The target is a transcriptional regulator from Corynebacterium: MKHADWFSELPSSPSIRAASKKTGIQVTTLARQLNRGTIPAENVIKLCQAYGKSPITGLIETGYISPQNFQKSDIIVYALQNATNQQIANEFTRRLGTD

The starting binder is an antibody Fv: VH: QVQLVQSGAEVKKPGASVKVSCKASGYTDDLATVNWMRQAPGQGLEWMGWIFIKFSDTTYADKFQGRVTFTLDTSISTAYMELSRLRSDDTAVYYCARFWEPSENQPPQNIWGQGTLVTVSS VL: DVVMTQSPLSLPVTLGQPASISCRSSQSLLDSDGDSLLHWYLQKPGQSPQLLIYEASNRYSGVPDRFSGSGSGTDFTLKISRVEAEDVGVYYCMQEDYLPLTFGQGTKLEIK

Here is the predicted structure of the unmutated complex.
């Protein structure tokens, strides 16, 4: 996905100035990055965190991480080990509903 | 190659408004900003603000806040600057310019319109 | 606002001789990427400004190699190694690190 389109699809579709305030990225820096068509991964993470979006999803959508890298058993094991019982129950319920 | 063609010279009375157009000829690029500058006779350049084309996101220099409005008509590749409550010290040549940052896929670009003389006199 | 101060404001030069223009900012020019977004423009008589040097030291496409830029932080310099008749005009520095974008007062280069 092009980074400028990705930015426009952030929750609440923020202005550049609003996003600058929320992330601490200077307005001129963010405008220049959008003008180039490339937002550095660090700033993708900051934008995701500011707008309640998963940083992992954001990095995949902007092309910094391949989706295939998250099918490795290490990542799955780590996620399961750190999930709360409620998170596991919610995922189990979701799977039964989608069958 | 993109060119910026501005509207013609205007003579206005104090208190009036002026609207300067800036048309991109050639291809359009919605990732650029349109910057507006002015230059009073015999004086230096002054930045008035910008509009980011893709988002229609405006920033105005504080000096002009409340008197200036930037707009776009993307169907005809034209940006507009409107300045209201004109004073004699608003007499200047007004420029639009598009700036692009250097990247691997695009060379840096810096393209200025030819300028529009606005004269404010009674 | 960041104040950009140029020196000299008037620069008479003999053809073929070097020229040097100074630009000083009221605060350090570094963006969050570590770049100094300090640019040099030439406005020839009757023309719109044209970009010569971007980001302190990079020559814009088509600019002769007799033009060079240097500096960092608050002190920046444009040099012309051998002035030609076509170099006549007003030179401006401009900073893009902070809003509002600001220009120096200009340096008028003339041939003696």
């Amino acid at each position: 996905m092009k980074h400028a389109d990705w930015f426009s699809e952030l929750p609440s579709s923020p202005s550049i100035r609003a996003a600058s305030k929320k992330t601490g990225i200077q307005v001129t820096t963010l405008a220049r990055q959008l003008n180039r068509g490339t937002i550095p991964a660090e700033n993708v993470i900051k934008l995701c965190q500011a707008y309640g979006k998963s940083p992992i999803t954001g990095l995949i959508e902007t092309g910094y991480i391949s989706p295939q890298n998250f099918q490795k058993s290490d990542i799955i094991v780590y996620a399961l080990q750190n999930a709360t019982n409620q998170q596991i129950a919610n995922e189990f319920t979701r799977r039964l509903g989608t069958d | 190659q993109v060119q910026l063609v501005q509207s013609g010279a205007e003579v206005k009375k104090p208190g009036a408004s002026v609207k300067v157009s800036c048309k991109a000829s050639g291809y359009t690029d919605d990732l650029a900003t349109v910057n507006w500058m002015r230059q009073a006779p015999g004086q230096g350049l002054e930045w008035m603000g910008w509009i980011f084309i893709k988002f229609s996101d405006t920033t105005y220099a504080d000096k002009f806040q409340g008197r200036v409005t930037f707009t776009l008509d993307t169907s005809i590749s034209t940006a507009y600057m409107e300045l209201s409550r004109l004073r004699s010290d608003d007499t200047a040549v007004y420029y639009c310019a598009r700036f692009w940052e250097p990247s691997e896929n695009q060379p840096p670009q810096n393209i200025w319109g030819q300028g529009t003389l606005v004269t404010v006199s009674s | 606002d960041v104040v950009m101060t140029q020196s000299p404001l008037s620069l008479p030069v003999t053809l073929g001789q070097p020229a040097s223009i100074s630009c000083r900012s009221s605060q350090s020019l570094l963006d969050s990427d570590g770049d100094s977004l300090l640019h040099w423009y030439l406005q020839k008589p009757g023309q719109s400004p044209q970009l010569l040097i971007y980001e302190a030291s990079n020559r814009y496409s088509g600019v002769p190699d007799r033009f060079s830029g240097s500096g960092s932080g608050t002190d920046f310099t444009l040099k012309i190694s051998r002035v030609e008749a076509e170099d006549v005009g007003v030179y401006y520095c401009m900073q893009e690190d902070y809003l509002p974008l600001t220009f120096g007062q200009g340096t008028k280069l003339e041939i003696k």

The site is mostly helical. Heavy-chain aromatics cover target I16, A31 and L34, while the heavy-chain CDR3 loop reaches target N35 and R36. The light chain meets target Q26 through T29 and R32. Numbering is sequential along each chain. All structures and outcomes here are model predictions, and none comes from an experiment.

What does heavy-chain F52Y do to a ring that rests against target I16, A31, L34 and N35? The variant ranks worse than the start, which remains the template, the best design so far. The tyrosine cannot be placed reliably, so its contacts offer no explanation, though a hydroxyl may suit this largely nonpolar patch poorly.

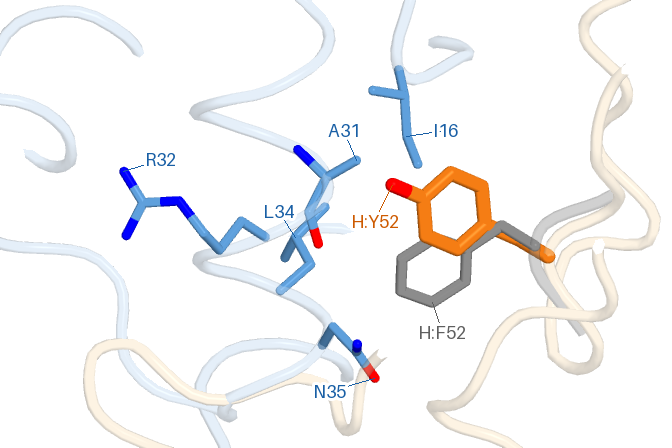
Heavy-chain F52Y is laid onto the template's pose near target I16, A31, R32, L34 and N35, with the old side chain gray, the new one orange and the target blue. The close-ups each come from a single predicted structure, whose polar contacts are dashed; the description keeps to bonds found in a majority of the models.

How about light-chain E96T, where the glutamate only grazes target T28? It scores level with the template and is not kept. Threonine grazes T28 too, suggesting a peripheral position. Elsewhere, heavy-chain K54 stops packing against target D5, and light-chain S32 loses its hydrogen bond to target T29, at no apparent cost.

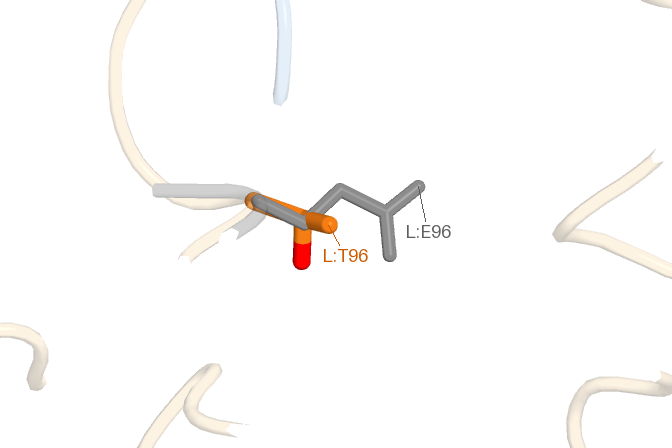
Light-chain E96T is shown with no target residue close enough to draw.

Heavy-chain F55 nestles among target A4, F7, S8, I16 and L34, so how does the larger ring of F55W fare? The mutation is computed to be unfavorable and is dropped. The tryptophan's position is uncertain, but it may be too bulky for a spot that accommodates phenylalanine.

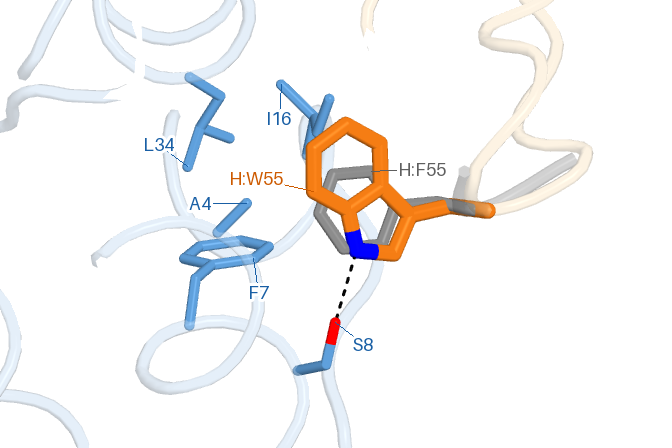
Heavy-chain F55W is shown with target A4, F7, S8, I16 and L34.

What happens when heavy-chain D57Q replaces an aspartate that touches target I16 and hydrogen-bonds to its backbone? This variant scores below the template. No dependable pose emerges for glutamine, although a neutral amide is plausibly a poorer partner for a backbone NH than a carboxylate is.

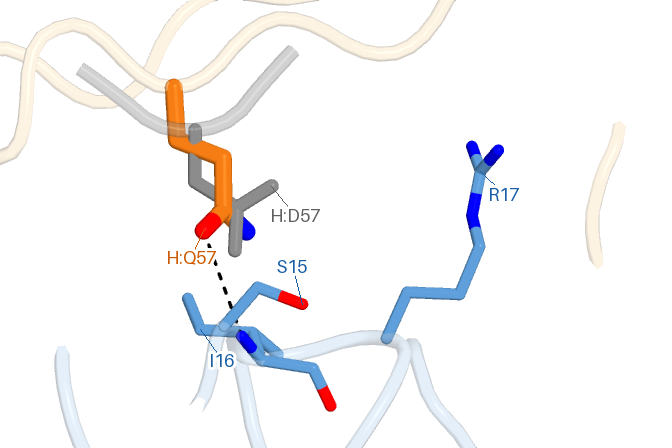
Heavy-chain D57Q appears beside target S15, I16 and R17.

Light-chain S32 hydrogen-bonds to target T29, so what comes of lengthening it with S32Q? The ranking is about the same, and the template stays. Glutamine instead bonds to the backbone of target G24 and lies against I25 and Q26, apparently an even trade.

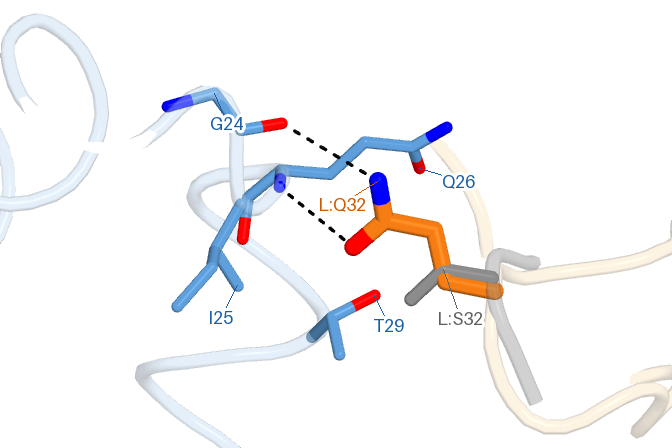
Light-chain S32Q is shown with target G24, I25, Q26 and T29.

And light-chain D97N, at a residue whose backbone hydrogen-bonds to target Q26 and T28? It ranks alongside the template and is not adopted. Asparagine keeps the backbone bond to T28 but not to Q26, and light-chain S32 loses its bond to target T29. In this setting, the side chain's charge seems to matter little.

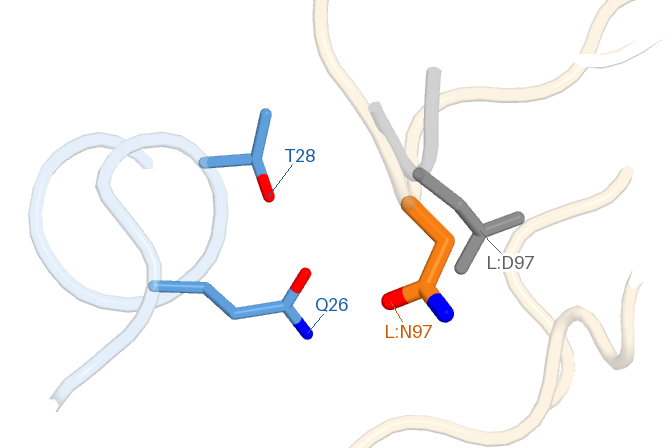
Light-chain D97N appears with target Q26 and T28.

Heavy-chain W100 only brushes target N35, so what does W100K change? The variant scores far above the template and takes its place. Lysine hydrogen-bonds to the backbone of target N35, and the backbone of neighboring heavy-chain E101 gains a bond to N35 as well. A flexible hydrogen-bond donor probably suits this polar helix end better than a bulky ring, and may help the loop settle against it.

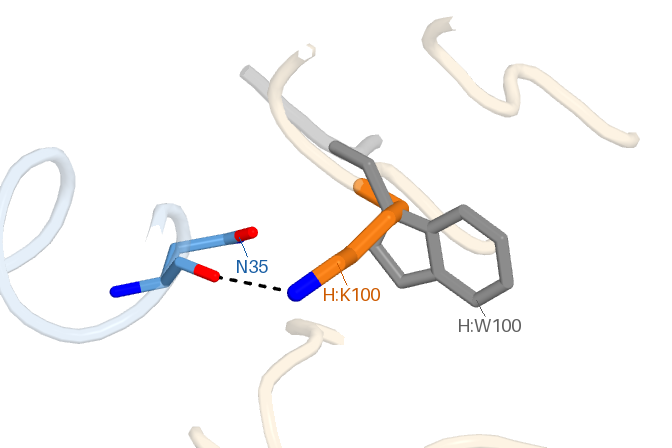
Heavy-chain W100K is shown next to target N35.

In the new template, heavy-chain D57 lies against target S15 and I16 and bonds to the I16 backbone. How does D57V compare? It ranks far worse and is discarded. Valine has no reliable modelled position, but its side chain cannot accept a hydrogen bond, a likely reason for the large drop.

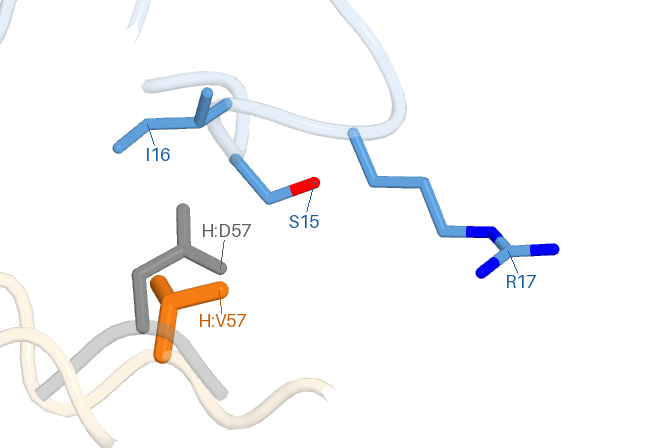
Heavy-chain D57V is shown with target S15, I16 and R17.

What if that same aspartate, against target S15 and I16, is lengthened by heavy-chain D57E? The mutation is computed to be favorable and joins the template. Glutamate keeps the old contacts and adds a hydrogen bond to the backbone of target R17. That extra reach seems to outweigh the packing lost between heavy-chain W50 and target T28, and between heavy-chain F55 and target A4.

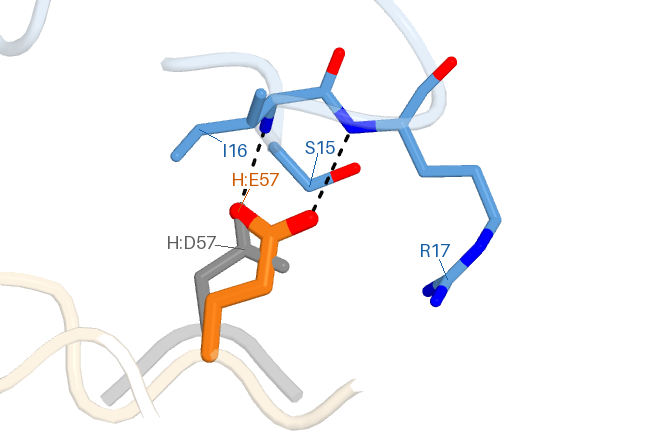
Heavy-chain D57E appears alongside target S15, I16 and R17.

Heavy-chain W50 now leans on target A31, so what is the effect of W50V? The variant scores far below the template, and tryptophan stays. Valine makes no lasting contact with the target. Heavy-chain L31 also loses touch with target A4, although heavy-chain K100 gains packing against target N35. The big ring probably fills space that valine leaves empty.

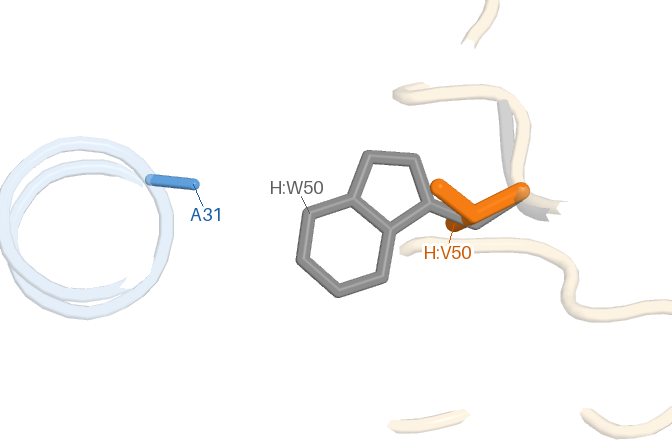
Heavy-chain W50V is shown with target A31.

What does light-chain D97N do on the current template, where the aspartate's backbone bonds only to target T28? This time it ranks better and is carried forward. The asparagine's backbone bonds to both target Q26 and T28, and heavy-chain E57 gains a salt bridge with target R17. That glutamate is absent from the earlier D97N variant, which may explain the difference, though the contacts do not show how the two positions are coupled.

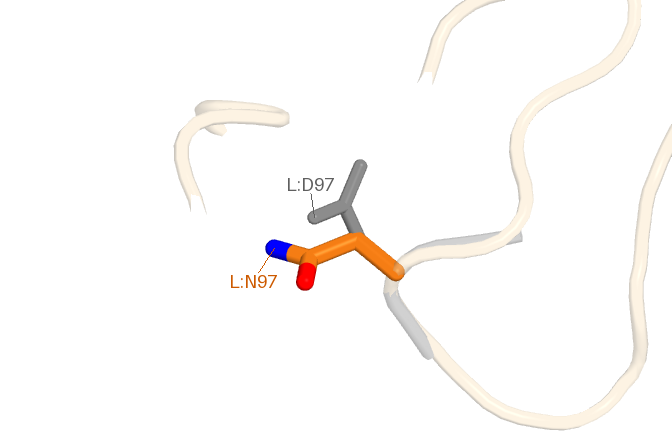
Light-chain D97N is shown with no target residue near enough to include.

Heavy-chain E57 now touches target S15 and I16, bonds to the I16 and R17 backbone, and pairs with the charge of R17. What follows from going back with E57D? The variant scores below the template, so glutamate remains. Aspartate holds on to S15 and I16 but loses R17, and the backbone bond from heavy-chain T58 to R17 goes too. Packing returns between heavy-chain W50 and target T28, and between heavy-chain F55 and target A4 and S8, but reaching R17 appears to matter more.

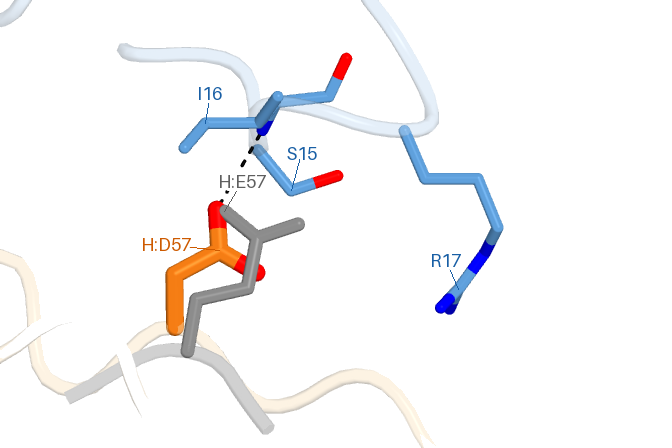
Heavy-chain E57D is shown beside target S15, I16 and R17.

How does heavy-chain F52Y fare in this background, with the phenylalanine still against target I16, A31, L34 and N35? Again it is computed to be unfavorable and is left out. Tyrosine keeps that packing and even hydrogen-bonds to the backbone of L34 and N35. Meanwhile, heavy-chain F55 gains contact with target S8, and heavy-chain L31 loses target A4. The contacts do not readily explain the drop, but burying a hydroxyl may cost more than its bonds repay.

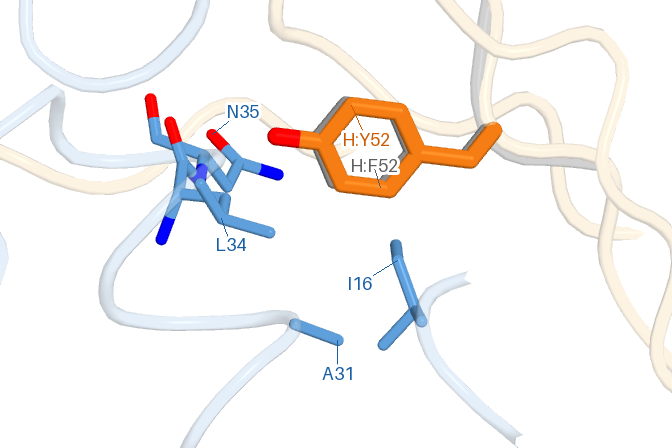
Heavy-chain F52Y appears among target I16, A31, L34 and N35.

Light-chain L99 sits against target V27 and T28, so what does moving its branch point with L99I do? The ranking hardly moves, and the template keeps leucine. Isoleucine touches only T28, suggesting that the V27 contact contributes little.

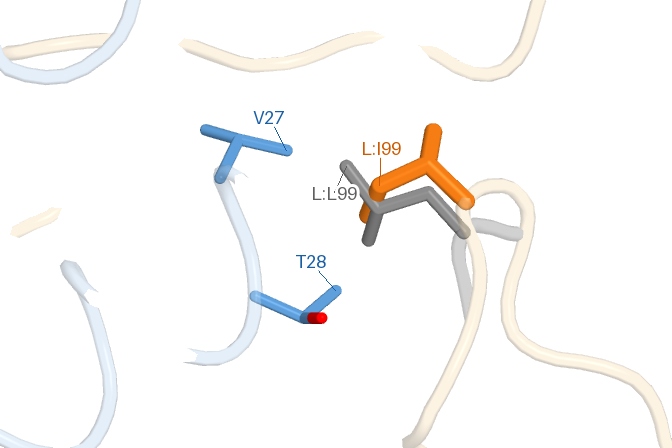
Light-chain L99I is shown with target V27 and T28.

Heavy-chain E101 lies along target R32, N35 and R36, with a salt bridge to R32 and a bond from its own backbone to N35. What about E101Y? It scores about even with the template and is not taken up. Tyrosine keeps the packing and the backbone bond but gives up the salt bridge. New contacts elsewhere may compensate: the backbone of heavy-chain L31 bonds to target N35, and light-chain E55 forms a salt bridge with target R36.

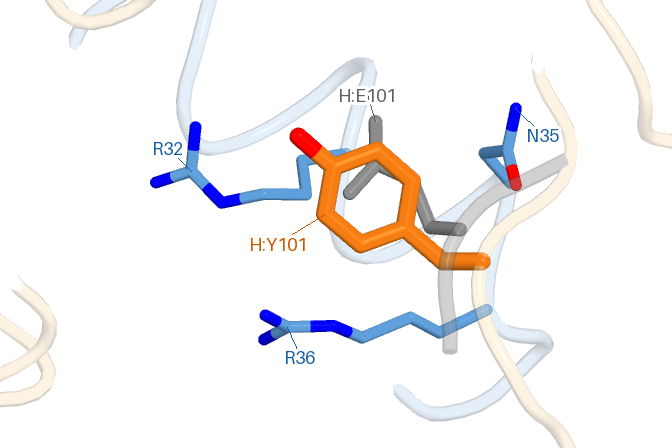
Heavy-chain E101Y is shown with target R32, N35 and R36.

The best design of the series carries heavy-chain W100K and D57E with light-chain D97N. It ranks far better than the start, and its interface is predicted with confidence.

Its sequence is: VH: QVQLVQSGAEVKKPGASVKVSCKASGYTDDLATVNWMRQAPGQGLEWMGWIFIKFSETTYADKFQGRVTFTLDTSISTAYMELSRLRSDDTAVYYCARFKEPSENQPPQNIWGQGTLVTVSS VL: DVVMTQSPLSLPVTLGQPASISCRSSQSLLDSDGDSLLHWYLQKPGQSPQLLIYEASNRYSGVPDRFSGSGSGTDFTLKISRVEAEDVGVYYCMQENYLPLTFGQGTKLEIK

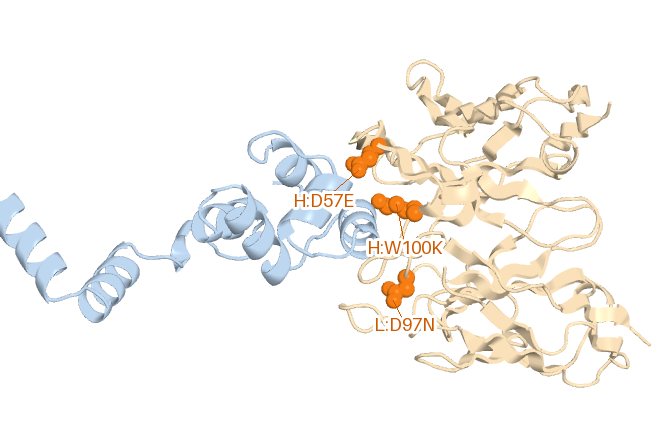
The whole final complex shows the target in pale blue and the binder in pale orange, with side chains that differ from the start as orange spheres.

Against this target, the predictions favor an aromatic core with well-placed polar groups around it. Heavy-chain W50, F52 and F55 cover the patch formed by target F7, I16, A31 and L34, and each ranks better than the replacement tried. Heavy-chain position 57 does best with an acid, preferably glutamate, which reaches both the backbone and the charge of target R17. At heavy-chain position 100, a lysine bonding to the backbone of target N35 gives the largest predicted gain. Asparagine at light-chain position 97 is favored in the background that has heavy-chain K100 and E57.

In the final model, target R32 is ringed by acids: light-chain D31, D33, D35 and E55, plus heavy-chain E101. Only E101 among them is varied here, and it tolerates tyrosine. Light-chain positions 32, 96 and 99 also accept the mutations tried. The changes the predictions argue against all lie in the heavy-chain CDR2 region: shrinking W50, adding a hydroxyl to F52, enlarging F55, or taking the carboxylate away from position 57.